Client: Which surface of the target does the binder cover?

Consultant: A largely helical, hydrophobic face of Max-like protein X, along with neighbouring loops.

The target sequence: QQSFLAHFIAIDYISFLVQQKKKQEDELDALRKDVMALKIMKGNYEEIVEAHQNTPTQGQNQVSDEVKFNVFRSVMDHQFQSFNQSISVASFAELSACVFSWLEEHCKPQTLRELMLGVLRQVNNQLF

Client: This is the starting 63-residue minibinder: MDSLERLLREIFRLLVRFRERMRERIPDWIAKNPDAEELIEFVFERIYKAWKPVFEEIDEALS

Backbone model:
Amino acid sequence: QQSFLAHFIAIDYISFLVQQKKKQEDELDALRKDVMALKIMKGNYEEIVEAHQNTPTQGQNQVSDEVKFNVFRSVMDHQFQSFNQSISVASFAELSACVFSWLEEHCKPQTLRELMLGVLRQVNNQLF
Amino acid sequence: MDSLERLLREIFRLLVRFRERMRERIPDWIAKNPDAEELIEFVFERIYKAWKPVFEEIDEALS
């Protein structure tokens, strides 16, 4: 009777450890992806700083950094809405096809530029 | 530079939040597929790499 109980406890503990190992592996993989994203962002940041150093202007930006952030946020929110409307989660094959179609239709530079200009027009109307 | 760095940090936080929102749209039974994680990461990399031109267009248009 106690032998069966000890066996069940050992099996449950092993299952718990397997689940904890998988959770830690998933967290490590997420951190690795975050590090890659940070490296890309750092590279982009360095390029922007170099561009501003090559074209120095004093007090030429008449719009606060907060407004620039809000415009960027609006573009990203619109992009998320287009993603949300474009994907199908009925199967992985459908999800994959929809995601590639979304990338081609909504994430091209021309499409992002048109969206950005629309948001800027709305913000300009609200400021004046 | 401190003002520009702070703005870029806020944009980074927004991009991380965007990744979280996209992952929430993927149901667990699809997310368990290893190819689904690769697809999600491919999309995240495309979005992270694309933000610089978008920011530069915004900065130029508002200057």

Where do the verdicts on its variants come from?

Consultant: Every structure and outcome here is computed, and none is measured in an assay. Each variant is built on, and compared with, the best design so far. Mutated positions are the binder's, and their partners are the target's.

Client: Is binding impaired by F42→I with D59→S?

Consultant: No, it's predicted to be preserved, and the starting design stays. In binder helix 3, isoleucine keeps phenylalanine's contact with target F100 but loses L103. S59 meets target I48, where aspartate had no steady partner.

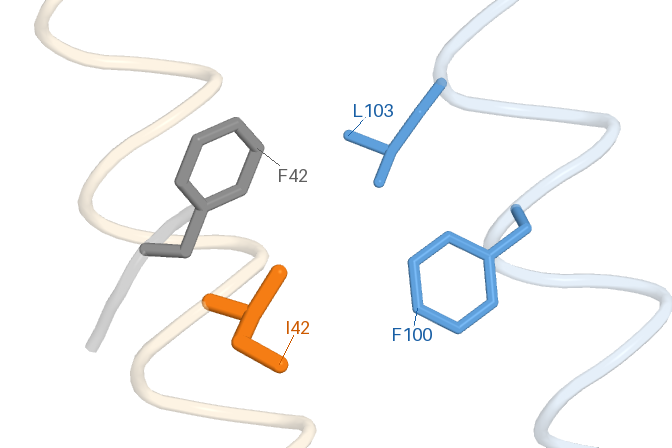
F42→I beside target F100 and L103, with the old side chain gray, the new one orange and target residues blue. Here and below, any dashes link polar atoms that lie close in one sampled model; the description keeps to bonds found in a majority of the models.

Client: How would you characterise the impact of R19→E with L39→V on the bound state?

Consultant: The modelled bound state is greatly destabilised, with no reliable pose. R19, in helix 1, formed a salt bridge with target D34, which glutamate would repel. L39, in helix 3, nestled among target F92, L95, S96, V99 and F100, a site valine may underfill. Either mutation could be responsible.

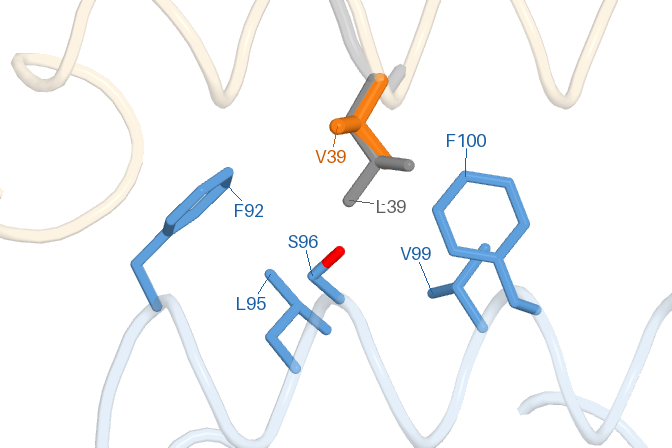
L39→V overlaid on the earlier pose, near target F92, L95, S96, V99 and F100.

Client: Would the A50→V, I58→L variant be a stronger or a weaker candidate?

Consultant: Stronger, the prediction suggests, and both helix 3 mutations carry forward. Alanine had no steady partner, whereas valine reaches target C107, P109 and L112. L58 keeps M116 and adds F72. Fuller hydrophobic packing probably helps, though the pose shifts and the credit can't be divided.

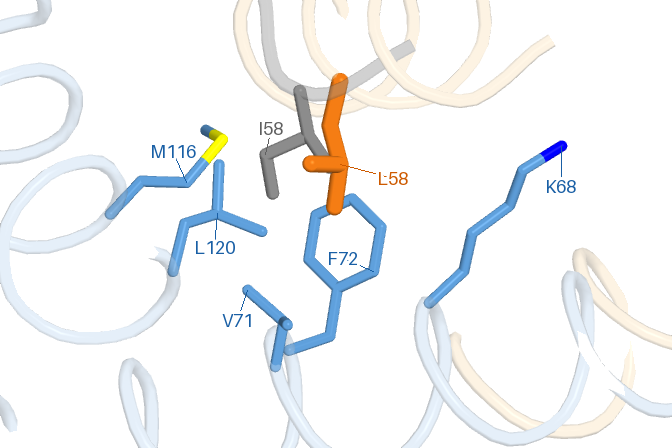
I58→L among target K68, V71, F72, M116 and L120.

Client: Does L14→S with L39→F bring about stronger binding?

Consultant: No, predicted binding weakens. L14, in helix 1, lay against target F69, F72, R73 and M76, and the small, polar serine retains only M76. F39 loses L95, perhaps because a rigid ring fits that site poorly. Either loss could matter.

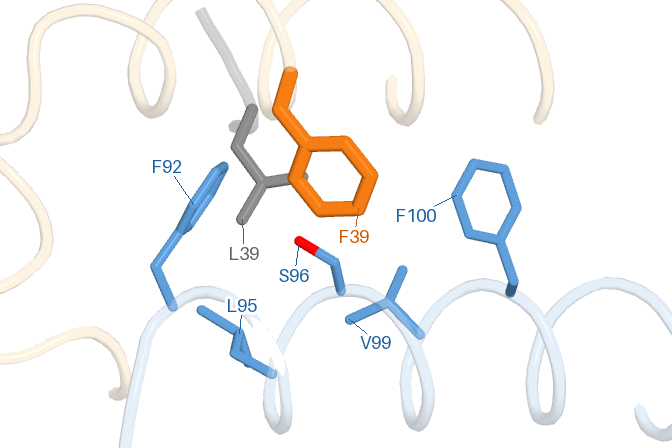
L39→F beside target F92, L95, S96, V99 and F100.

Client: Is binding gained or reduced with L8→I and R21→M?

Consultant: Reduced, by prediction. In helix 1, I8 picks up target M41, where leucine had no lasting contact. M21 still touches target F80 but cannot form arginine's salt bridge with D77, plausibly the costlier change.

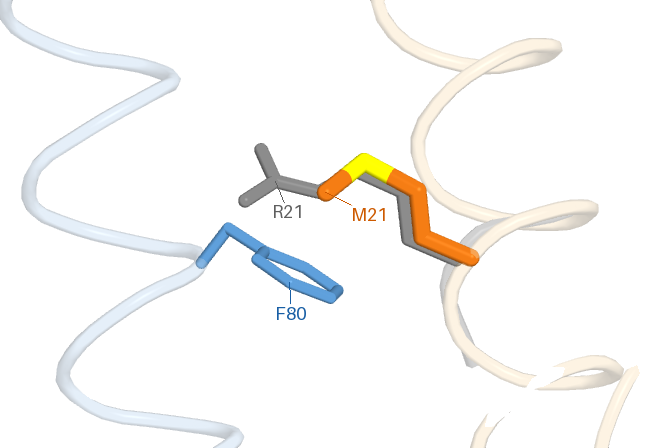
R21→M beside target F80.

Client: Is the E5→Q, F42→K variant going to bind worse?

Consultant: Yes, it's expected to. Position 5 has no steady partner before or after, while lysine gives up phenylalanine's contacts with target F100 and L103. A charge probably suits that oily patch badly.

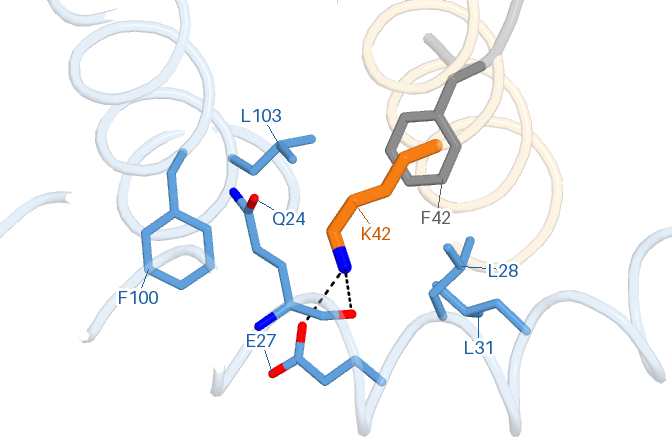
F42→K with target F100, L103 and nearby Q24, E27, L28 and L31.

Client: Does W29→R impair binding?

Consultant: No, predicted binding holds level, so it isn't adopted. The helix 2 tryptophan rested on target A90 and S91, while arginine hydrogen-bonds to the backbone of V89 and A90. That loop seems to accept either kind of contact.

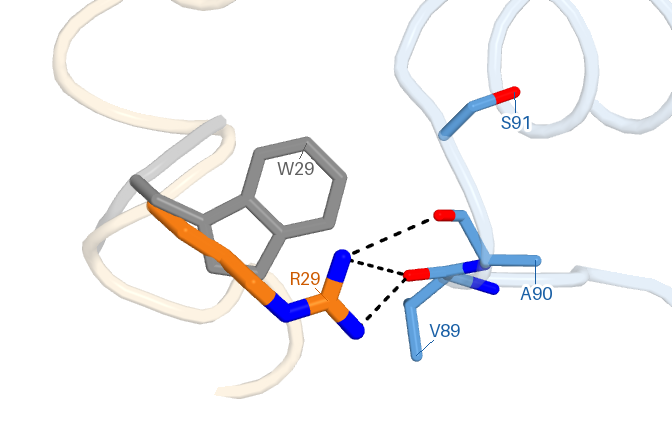
W29→R beside target V89, A90 and S91.

Client: What do F12→Y and D35→N do to the bound state?

Consultant: The computed bound state is essentially unaltered, and neither is kept. Position 12, in helix 1, has no steady partner with either ring. In helix 3, asparagine touches target F92 as aspartate did, so that charge looks dispensable.

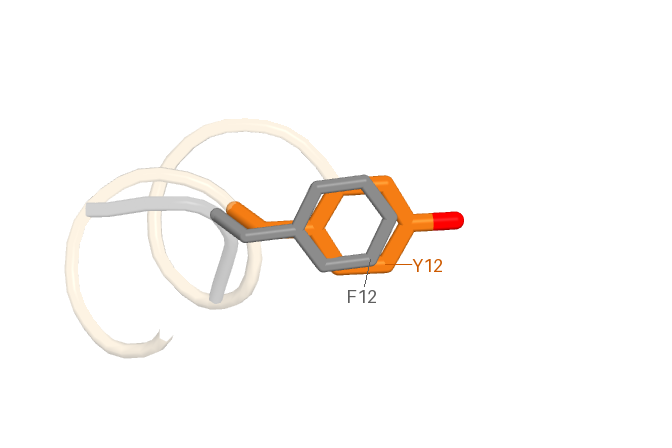
F12→Y, with no target residue close enough to draw.

Client: Would L39→S make a stronger or a weaker candidate?

Consultant: Far weaker in the prediction, which finds no trustworthy pose. This lone mutation puts a small hydroxyl side chain into the hydrophobic site between target F92 and F100. Together with the valine and phenylalanine variants, it suggests that leucine's size and shape both matter.

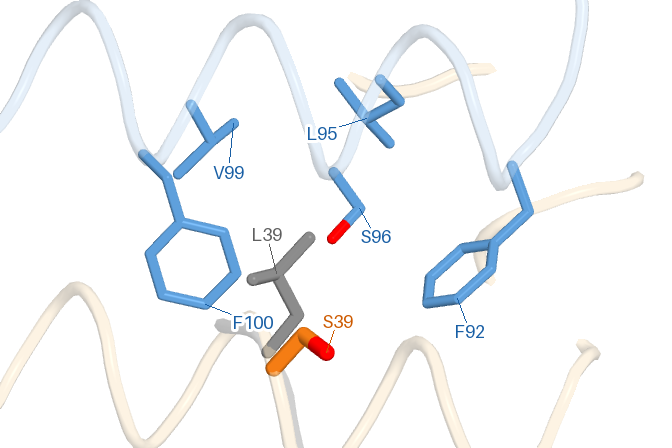
L39→S overlaid on the earlier pose, near target F92, L95, S96, V99 and F100.

Client: Does F18→R bring about stronger binding?

Consultant: No, predicted binding weakens sharply, and no dependable pose emerges. The helix 1 ring sat among target M76, Q79, F80 and W102. Burying a charge in those mostly nonpolar surroundings is probably very costly.

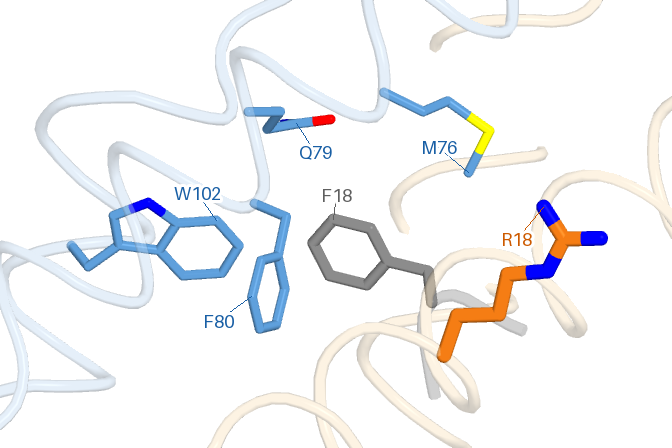
F18→R overlaid on the earlier pose, near target M76, Q79, F80 and W102.

Client: Is binding gained or reduced with I47→F?

Consultant: Neither; it's about unchanged in the model, so isoleucine stays. This helix 3 position trades target W102 for M76 and Q79. As the pose shifts, binder V43 gains target V99 and W102, while L39, F42 and W51 lose contacts. The changes may cancel.

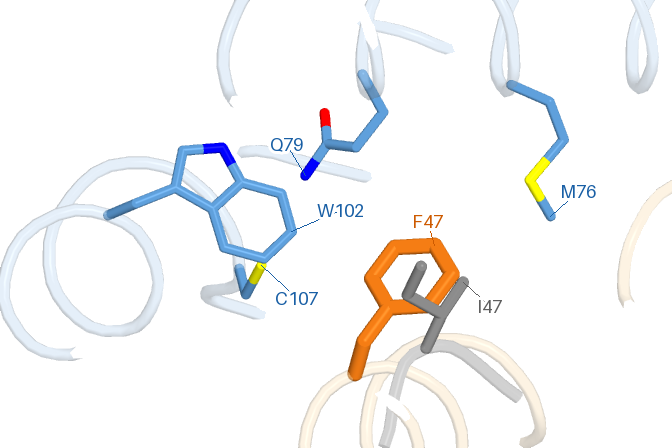
I47→F among target M76, Q79, W102 and C107.

Client: Is the R21→F variant going to bind worse?

Consultant: Yes, it's predicted to be far worse. The ring touches target F80, F83 and N84, but the salt bridge to D77 is gone. The methionine variant lost it too, which suggests that extra packing cannot replace this charge pair.

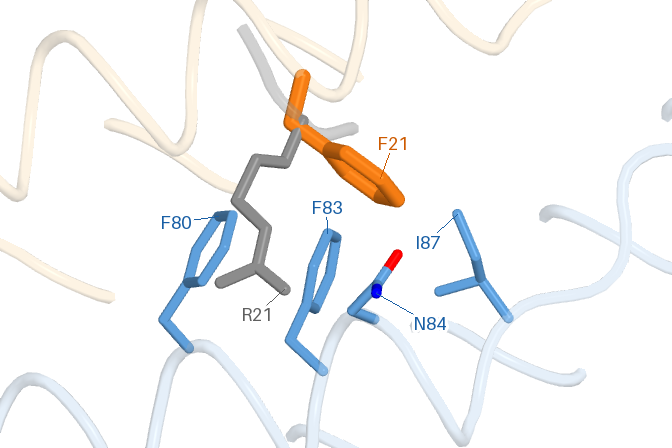
R21→F beside target F80, F83, N84 and I87.

Client: Is binding impaired by A36→I with E57→W?

Consultant: Yes, the prediction has it impaired. Both lie in helix 3. I36 touches target F92 as alanine did, though binder L39 loses that contact. W57 spreads over target R113, M116, L117 and L120 but forfeits glutamate's salt bridge with R113. Crowding or the lost charge could explain it.

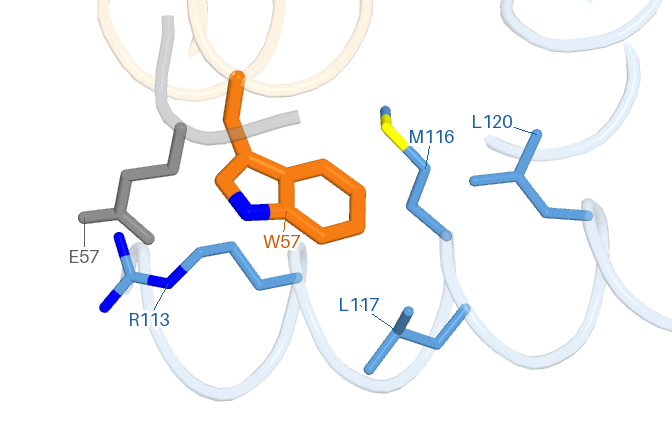
E57→W beside target R113, M116, L117 and L120.

Client: How do I11→A and K49→V affect the bound state?

Consultant: The modelled bound state is about as stable, and neither carries forward. In helix 1, alanine drops isoleucine's contact with target F72 and only grazes F69. Position 49, in helix 3, has no steady partner either way. The contacts don't explain why the loss is tolerated.

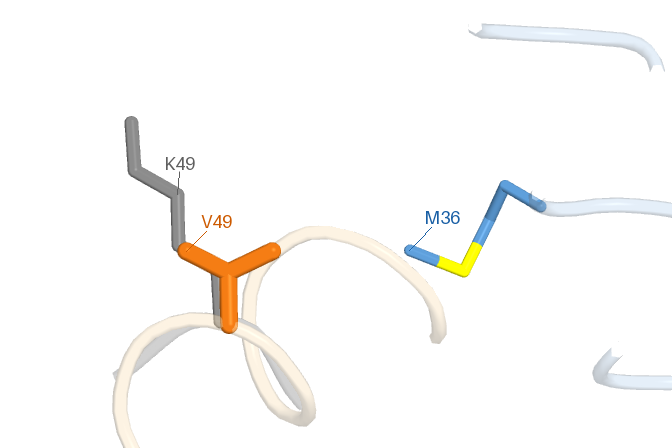
K49→V near target M36.

Client: Would I47→M be a stronger or a weaker candidate?

Consultant: Stronger, as computed, and it becomes the best design so far. Methionine keeps target W102 and adds C107, while binder F18 gains target F83 in the shifted pose. A flexible, unbranched chain may fit here better than isoleucine or phenylalanine.

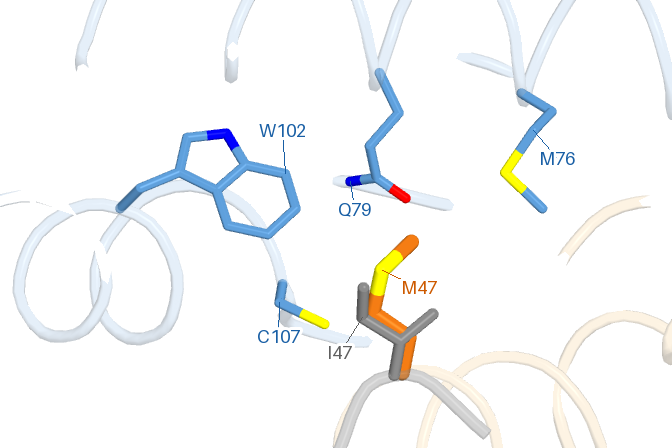
I47→M among target M76, Q79, W102 and C107.

Client: Does F18→V with D35→L bring about stronger binding?

Consultant: No, binding is predicted to weaken. F18 touched target M76, F80, F83 and W102, and valine reaches only M76. L35 keeps aspartate's contact with F92. The missing ring is the likelier cause, since position 18 seems to need bulk as well as hydrophobicity.

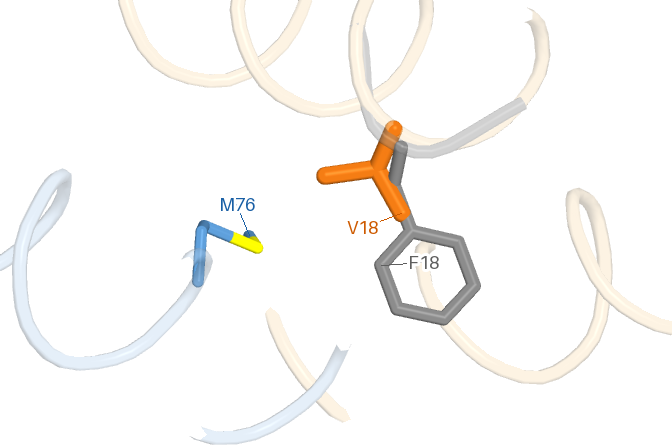
F18→V beside target M76.

Client: Is binding gained or reduced with F42→Y and F55→I?

Consultant: Gained, in the prediction, and both are kept. Tyrosine holds target F100 and L103 as phenylalanine did. I55, also in helix 3, keeps target F72 but releases M116. Elsewhere, binder L7 gains target K68 and F69, and I11 gains F72, although D59 loses a salt bridge with K68. Helix 1 may settle more closely, but neither mutation can claim that alone.

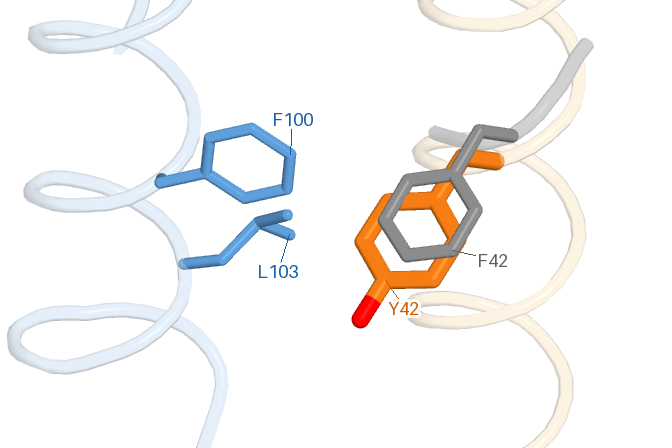
F42→Y beside target F100 and L103.

Client: Which design is best overall?

Consultant: That one, carrying F42→Y, I47→M, A50→V, F55→I and I58→L, all in helix 3. Its interface is confidently modelled, and it is predicted to bind far better than the start.

Its sequence: MDSLERLLREIFRLLVRFRERMRERIPDWIAKNPDAEELIEYVFERMYKVWKPVIEELDEALS

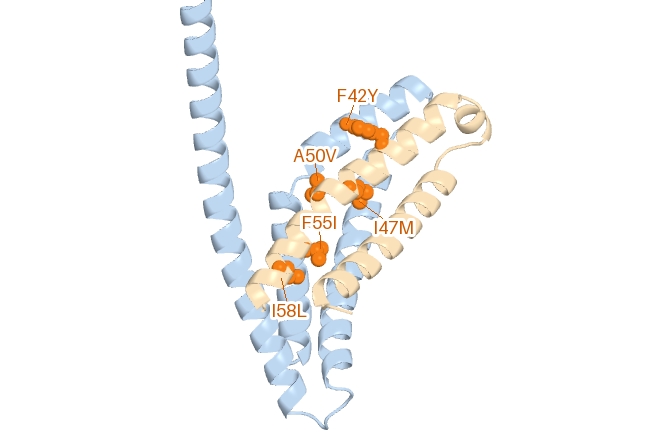
The final complex, with the target pale blue, the binder pale orange and side chains that differ from the start as orange spheres.

Client: So what does this target want from a binder?

Consultant: The predictions favor well-fitted hydrophobic side chains flanked by salt bridges. The clearest cases are binder L39 between target F92 and F100, an aromatic ring at 18 against target M76 and F80, and binder R21 paired with target D77. They also favor methionine at 47 beside target W102 and C107, and an uncharged, bulky residue at 42 against target F100.

Evidence from paired mutations supports keeping L14, E57 opposite target R113, V50 with L58, and Y42 with I55. Binder W51 lies against target F72, M76 and L112 and hydrogen-bonds to Q79, but its importance is untested. Positions 12, 29 and 49 appear more forgiving.

The things to avoid are polar or charged side chains in the hydrophobic sites, smaller residues at 18 or 39, and trading the salt bridges at 21 or 57 for extra bulk.